# Nanobody side chains at the surface of a Prevotella YbjN protein

The target is a YbjN domain-containing protein from Prevotella.

Target sequence: MTNVDLMKEFLSSQGFKYEQDEDNDIFFKYQMRNFIFMGSDNDETFLRLVMPGVFDVTEDNRAGVLEATNAVSVSMKVVKATIVNDNVWLSAELLIDSTPVFDDIIPRVLDILLAAQQEFYKQIN

Starting nanobody, numbered sequentially along the chain: QVQLQESGGGLVQAGGSLRLSCAASGSIKLNDVTGWYRQAPGKQREFVAISIDGLWFAAGSVKGRFTISRDNAKNTVYLQMNSLEPEDTAVYYCNVDPSEDQYWGQGTQVTVSA

Predicted structure:
């Protein structure tokens, strides 16, 4: 059973609607926010869950955004805050074992990512 | 106030095509996270498609028939709807979700006749 299969089972068991693309990335909403499970990584030793495009980056705000992403990455475990194509992305990347318990891992990762988004907005303001 | 404006809706026969446009005005840019939702009479608003930084996802019911694209120079996102079915009849809304606050358009009516 692949991590993509486990993720779909988790989402279904929680009653979340989700959409899978042709590369096995899984899009879903949680607490009105957009998330992608990066199944396209095709690496069963890692789990990567992202919040895409949480903040627009412009020439005028880039320096402040870089400071805020750094502050989030320093203060939050598990989370990388990065600029991707003029947007801020928040990523949780975990090395996992061969029998991961998604019912435990995924809710914790989702909450960490949501907290990181809140911390990012605190830093950018 | 942020203004998102959908256009391109109308009446079309089954099997036909329409292209919806979502344009943003004011200080809002249509970023890499822009989506389309629809609401049929008596139903809850449902997800149709979303564009995310070179990725896009479509609901199973429209997969293969609908395509999302964008023109950054015009600050516009498009929904190309092919092989339309009567079940696609709904008000279509665009949504931009760049932060904690979501922005929604007023909607454009699509009616697909048998």
């Amino acid at each position: 059973m692949t991590n993509v299969d486990l993720m779909k089972e988790f989402l279904s068991s929680q009653g979340f609607k989700y959409e899978q693309d042709e590369d096995n990335d899984i899009f879903f909403k949680y607490q009105m926010r957009n998330f992608i499970f990066m199944g396209s990584d095709n690496d069963e030793t890692f789990l990567r869950l992202v919040m895409p495009g949480v903040f627009d980056v412009t020439e005028d705000n880039r320096a402040g955004v870089l400071e805020a992403t750094n502050a989030v990455s320093v203060s939050m475990k598990v989370v990388k805050a990065t600029i991707v194509n003029d947007n801020v992305w928040l990523s949780a990347e975990l090395l996992i074992d061969s029998t991961p318990v998604f019912d435990d891992i995924i809710p914790r990762v989702l909450d960490i990512l949501l907290a990181a988004q809140q911390e990012f907005y605190k830093q950018i303001n | 106030q942020v203004q998102l404006q959908e256009s391109g809706g109308g009446l079309v026969q089954a099997g036909g095509s329409l292209r919806l446009s979502c344009a943003a005005s004011g200080s809002i840019k249509l970023n890499d996270v822009t989506g389309w939702y629809r609401q049929a009479p008596g139903k809850q608003r449902e997800f149709v498609a979303i564009s995310i930084d070179g990725l896009w996802f479509a609901a199973g019911s429209v997969k293969g028939r609908f395509t999302i694209s964008r023109d950054n120079a015009k600050n516009t996102v498009y929904l190309q709807m092919n092989s339309l079915e009567p079940e696609d009849t709904a008000v279509y809304y665009c949504n931009v979700d760049p932060s904690e606050d979501q922005y929604w358009g007023q909607g454009t009516q699509v009616t697909v006749s048998a």

All structures and changes in binding described here are computational predictions, not measurements.

## CDR2 and the target's strands

The mutant Asp53Asn/Leu55Ile makes the modelled interface deteriorate sharply. In the starting nanobody, Asp53 hydrogen-bonds to target Asn85 and rests against Trp89, while Leu55 grazes target Asp21, Asp25 and Ile36. The mutant has no reliable predicted placement. Either the lost charge or isoleucine's branching near the backbone could be responsible. The parent sequence, meaning the best design so far, is unchanged.

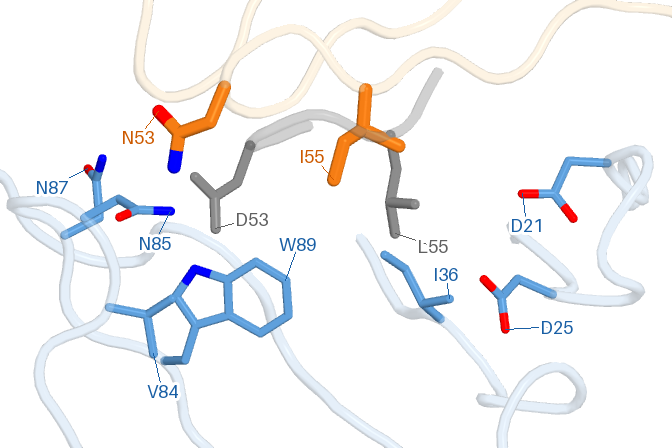
Asp53Asn/Leu55Ile on the parent's pose near target Ile36, Asn85 and Trp89, with old side chains gray, new ones orange and target residues blue. Throughout, dashed lines are the polar contacts of just the one model drawn; the text follows the consensus of the predictions, so the two can differ.

With Lys29Arg/Leu55Phe, the modelled interface also deteriorates greatly. Binder Lys29, in CDR1, only brushes target Asp56, and Leu55 is similarly peripheral. These light contacts do not explain why the mutant cannot be placed with confidence. It is discarded.

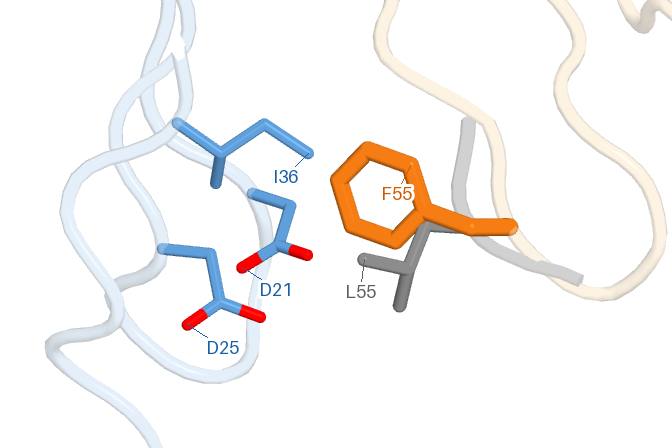
Leu55Phe on the parent's pose, beside target Asp21, Asp25 and Ile36.

Gly54Arg/Leu55Phe improves the modelled interface. Neither residue at binder position 54 makes a lasting contact, but Phe55 packs against target Asp25, Ile36, Met38 and Trp89. The ring plausibly covers a largely hydrophobic patch that leucine hardly reaches, although Arg54 may help indirectly. Binder Glu100 loses its packing on target Tyr121. This mutant becomes the parent sequence. Since it shares Phe55 with the previous mutant, suspicion for that result shifts toward Lys29Arg.

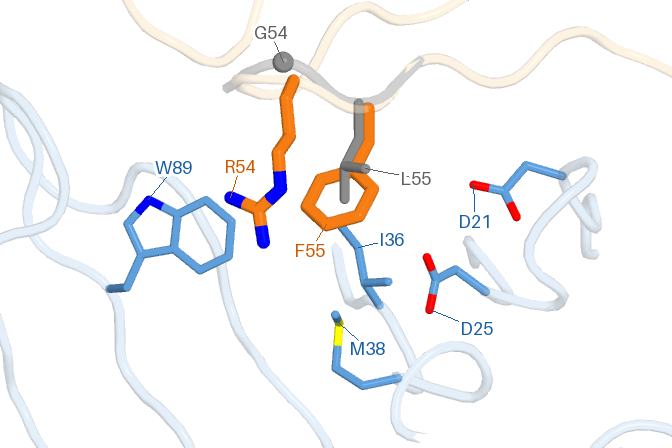
Gly54Arg/Leu55Phe with target Asp25, Ile36, Met38 and Trp89.

Asp53Glu/Asp97Leu brings a large deterioration of the modelled interface. Glutamate keeps the charge of binder Asp53, but its extra length may spoil the fit with target Asn85 and Trp89. In CDR3, leucine removes a charge that lies lightly against target Gly53. No dependable pose emerges to separate these effects, and neither mutation is kept.

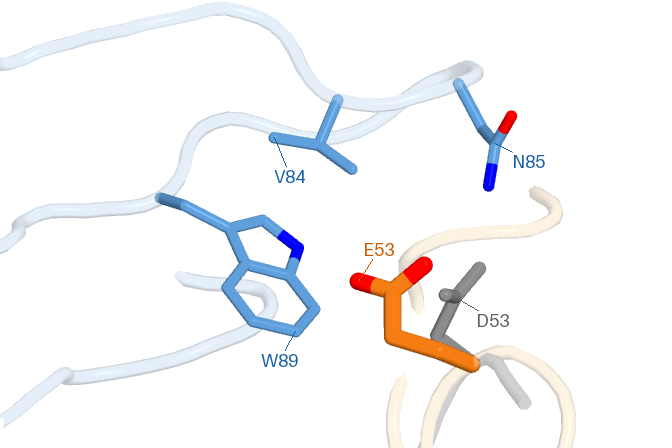
Asp53Glu on the parent's pose, near target Val84, Asn85 and Trp89.

For Ile52Lys/Asp53Asn/Phe57Val, the modelled interface deteriorates severely. Binder Ile52 sits on target Phe27, Ile36 and Pro52, a nonpolar surface poorly suited to a charge. Binder Phe57 spreads across target Glu19, Asp21, Asp25, Phe27 and Ile36, an area too broad for valine to cover. Asp53, the partner of target Asn85, changes too. Any of these could account for the uncertain placement, and the mutant is dropped.

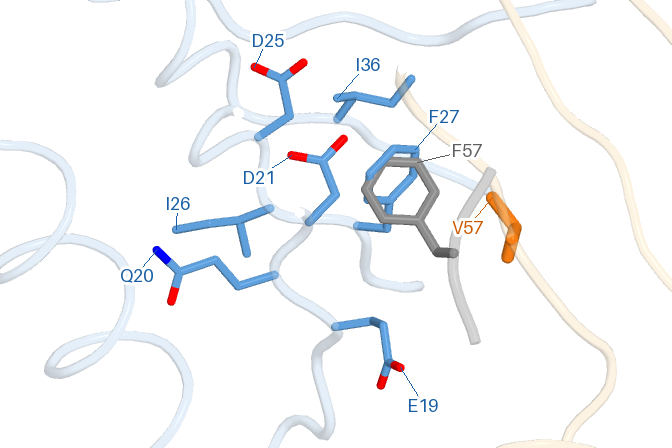
Phe57Val among target Glu19, Asp21, Asp25, Phe27 and Ile36.

The modelled interface deteriorates heavily with Lys29Arg/Phe57Ala, which is also rejected. Alanine removes the entire ring that lies over target Phe27 and Ile36, and no convincing complex is found. Lost packing is an attractive explanation, but the already suspect Lys29Arg, near target Asp56, prevents a clean conclusion.

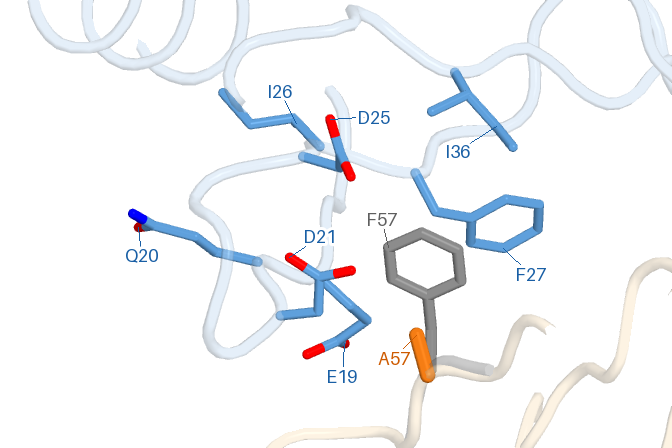
Phe57Ala on the parent's pose, facing target Glu19, Phe27 and Ile36.

Ile52Asn/Phe55Ile/Phe57Leu causes a steep deterioration of the modelled interface. All the replaced side chains contact target Ile36 in the parent sequence. Asparagine brings a polar amide to this patch, while isoleucine and leucine remain hydrophobic but lack broad, flat faces. The mutant has no settled pose and is set aside, suggesting that the cluster as a whole needs both nonpolar character and the proper shape.

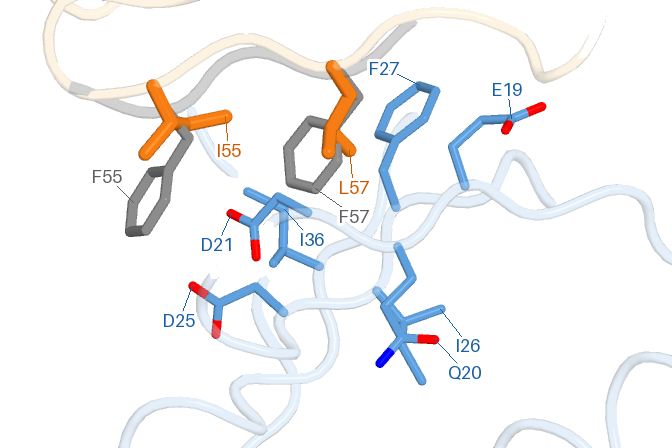
Phe55Ile and Phe57Leu on the parent's pose, near target Asp25, Phe27 and Ile36.

With Phe57Arg/Ser99Val, the modelled interface again deteriorates greatly. Arginine might seem a good match for target Glu19, Asp21 and Asp25, but it is probably a poor substitute for the ring against Phe27 and Ile36. Binder Ser99 only skims target Gln117 and Tyr121, making position 57 the likelier cause of the unreliable pose. The parent sequence stays.

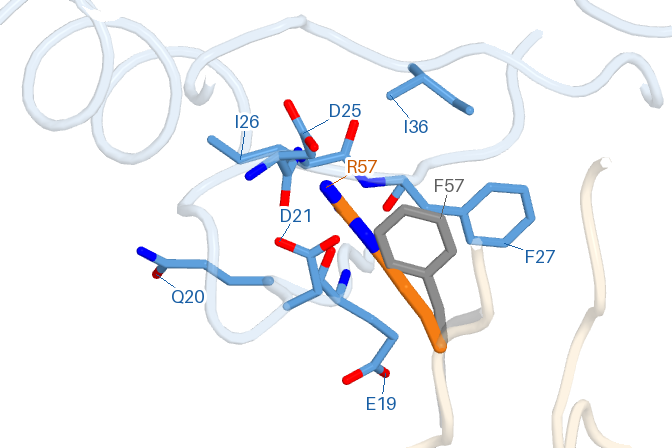
Phe57Arg on the parent's pose, among target Glu19, Asp21, Asp25 and Phe27.

## The CDR2 patch and its neighboring loops

Val33Ile/Ala58Tyr/Ser99Asn improves the modelled interface. In CDR1, the longer Ile33 packs on target Pro52, whereas valine meets Gly53. Tyr58, like alanine, only grazes target Glu19. Asn99 leaves target Gln117 and lightly touches the Gly53–Phe55 loop as well as Tyr121.

Elsewhere, binder Phe57 gains packing on target Ile26, while binder Asp32 loses packing on target Asn87 and approaches the like-charged Asp56. These mixed changes single out no one cause, and all the mutations enter the parent sequence.

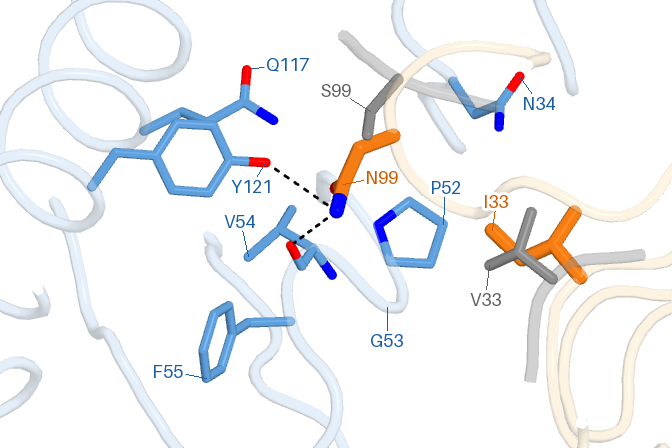
Val33Ile and Ser99Asn with target Pro52, Gly53, Val54, Phe55 and Tyr121.

Ile52Phe/Phe55Glu makes the modelled interface deteriorate drastically. A ring at binder position 52 may be too bulky for the space by target Phe27, Ile36 and Pro52. Glutamate at 55 trades packing on target Ile36, Met38 and Trp89 for a negative charge near Asp25. Both explanations are inferences, as the mutant has no trustworthy pose. It is not retained.

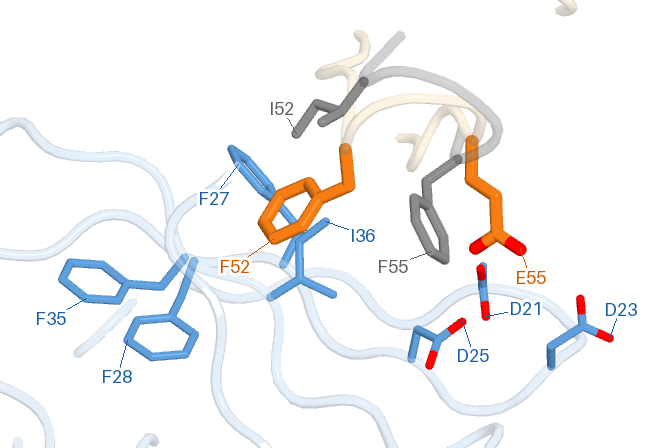
Ile52Phe/Phe55Glu on the parent's pose, near target Asp25, Phe27 and Ile36.

Under Asp97Glu/Pro98Leu, the modelled interface improves. Neither original CDR3 residue holds a steady contact. Glu97 now forms a salt bridge with target Lys29 and a hydrogen bond with Asn34, presumably because its extra methylene supplies the reach. Leu98 packs against target Asp56, and removing proline may also free the backbone. Binder Asp32 gains a hydrogen bond to target Asn87, while the binder's Ile33 and Phe57 lose their packing on target Pro52 and Ile26, respectively. The pair is carried forward.

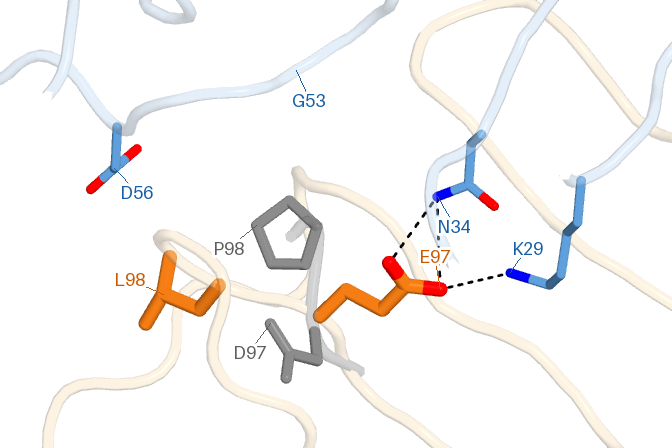
Asp97Glu/Pro98Leu with target Lys29, Asn34, Gly53 and Asp56.

Asn31Gly/Ile52Val/Trp56Lys leaves the modelled interface about as good as before. Binder position 31 has no stable contact either way, and Lys56 brushes target Asp21 just as tryptophan does. Val52 keeps target Pro52 but loses Phe27, and binder Asp32 loses its hydrogen bond to target Asn87. A smaller branched hydrophobe therefore seems tolerable at 52, at least in this combination. The parent sequence is retained.

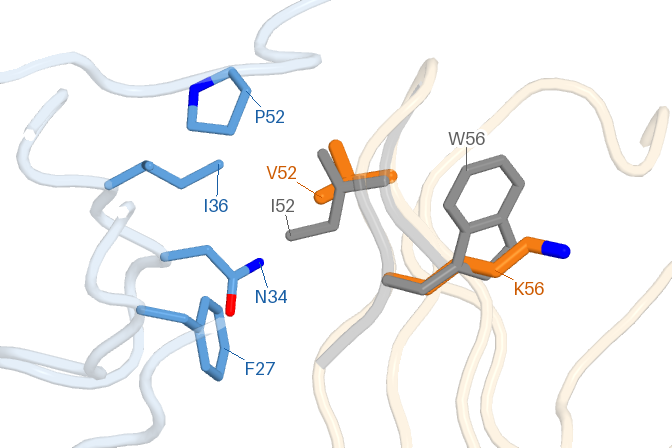
Ile52Val and Trp56Lys, with target Phe27, Asn34, Ile36 and Pro52.

## CDR3 and the surrounding contacts

Phe57Lys/Ala59Lys/Glu100Ser produces a major deterioration of the modelled interface. The lysines bring positive charge toward target Glu19, which Ala59 only skims, but sacrifice the ring on target Phe27 and Ile36. Serine removes Glu100, which in the current parent sequence forms a salt bridge with target Arg33 and packs on Tyr121. The mutant cannot be positioned reliably and is discarded. It fits the pattern at position 57, although that position is never changed alone.

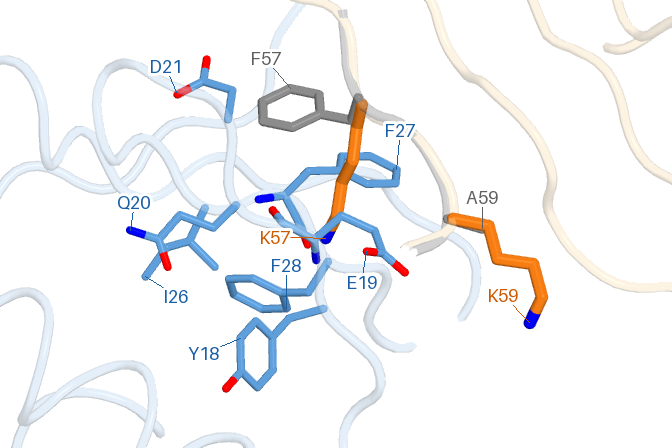
Phe57Lys and Ala59Lys on the parent's pose, near target Glu19, Asp21 and Phe27.

With Glu97Thr/Glu100Tyr, the modelled interface deteriorates greatly. The salt bridges to target Lys29 and Arg33 disappear, and the nanobody shifts. Thr97 now packs on target Lys17 and hydrogen-bonds to Glu19, while Tyr100 lies against target Gly15 and Phe16. The binder's Asp32, Ile33 and Lys63 lose their contacts with target Asn87, Gly53 and Gln20, respectively. The new contacts apparently cannot make up for the old arrangement, and the parent sequence stands.

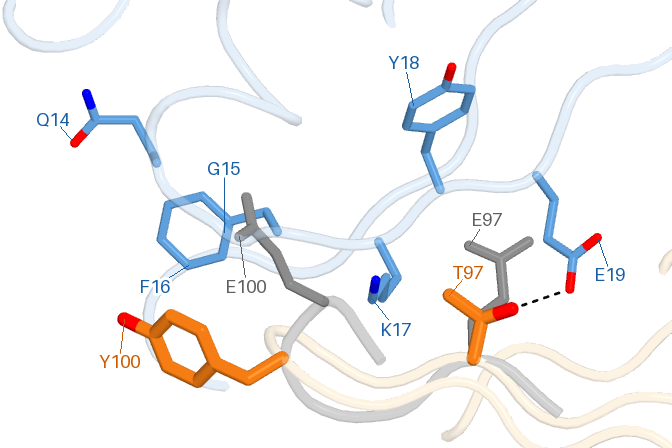
Glu97Thr/Glu100Tyr near target Gly15, Phe16, Lys17 and Glu19, with the old binder laid onto the new pose.

The modelled interface deteriorates sharply for Glu97Tyr/Asn99Met/Glu100Trp. In the parent sequence, Asn99 now packs on target Phe55 and hydrogen-bonds to the backbone of Asp56, while the glutamates pair with target Lys29 and Arg33. Large, uncharged replacements cannot reproduce those salt bridges and may crowd the loop. No credible pose results, and the mutant is dropped.

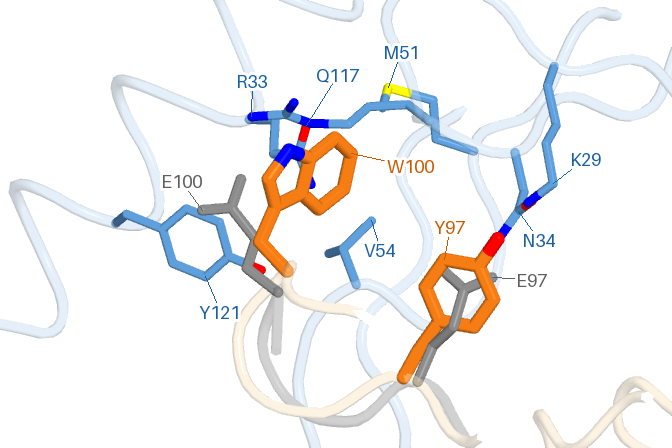
Glu97Tyr and Glu100Trp on the parent's pose, near target Lys29, Arg33, Asn34 and Tyr121.

Asn31Gly/Asp32Ile/Glu100Gly improves the modelled interface. Binder position 31 still makes no steady contact. Ile32 gives up a hydrogen bond to target Asn87 but packs on Gly53 and Asn87, and it removes the likely repulsion from target Asp56. Gly100 exchanges the salt bridge and Tyr121 packing for a backbone hydrogen bond to target Arg33. The share of each mutation is unknown, but a charge at 100 is evidently dispensable here, which points toward Glu97 loss or added bulk in the previous two mutants. This mutant becomes the parent sequence.

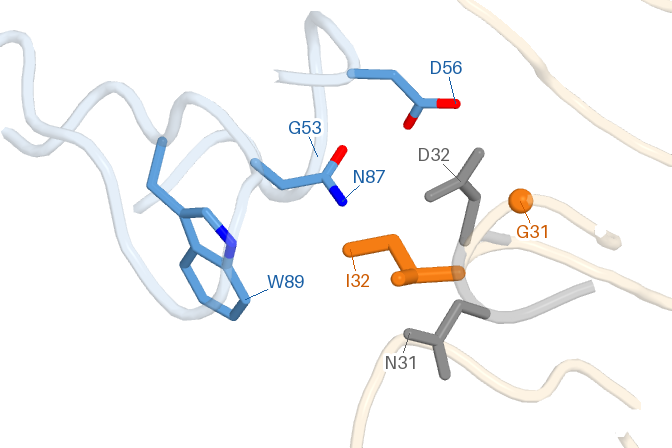
Asn31Gly and Asp32Ile with target Gly53, Asp56, Asn87 and Trp89.

## The whole interface

The best design overall is this last mutant. Its modelled interface is confidently predicted and greatly improved over the start.

Final sequence: QVQLQESGGGLVQAGGSLRLSCAASGSIKLGIITGWYRQAPGKQREFVAISIDRFWFYAGSVKGRFTISRDNAKNTVYLQMNSLEPEDTAVYYCNVELNGDQYWGQGTQVTVSA

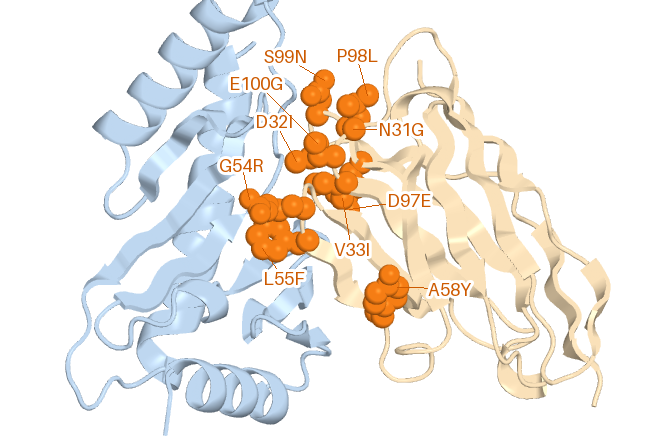
The final complex, with the target pale blue, the binder pale orange and side chains that differ from the start as orange spheres.

The predictions favor a hydrophobic CDR2 cluster around target Phe27, Ile36, Met38 and Trp89: phenylalanines at binder positions 55 and 57, and a branched aliphatic residue at 52. Binder Phe47 and Ile50 add packing on target Phe27. Asp53 is worth keeping, since every mutant that replaces it fares badly, although it ends with only its packing on target Trp89.

Around this cluster, the predictions favor glutamate at binder position 97 to reach target Lys29 and Asn34, with Leu98, Asn99 and Gly100 supplying packing and backbone hydrogen bonds. In CDR1, isoleucines at 32 and 33 suit the surface around target Gly53. The framework's Tyr37 and Lys63 hydrogen-bond to target Lys29 and the Gln20 backbone, respectively.

The predictions disfavor mutants that shrink or charge the CDR2 rings, put a polar or aromatic residue at 52, carry arginine at binder position 29, or replace the CDR3 glutamates with aromatics. These warnings all come from combined mutations. Even beside the target's acidic residues, aromatic packing appears to serve the binder better than added positive charge at position 57.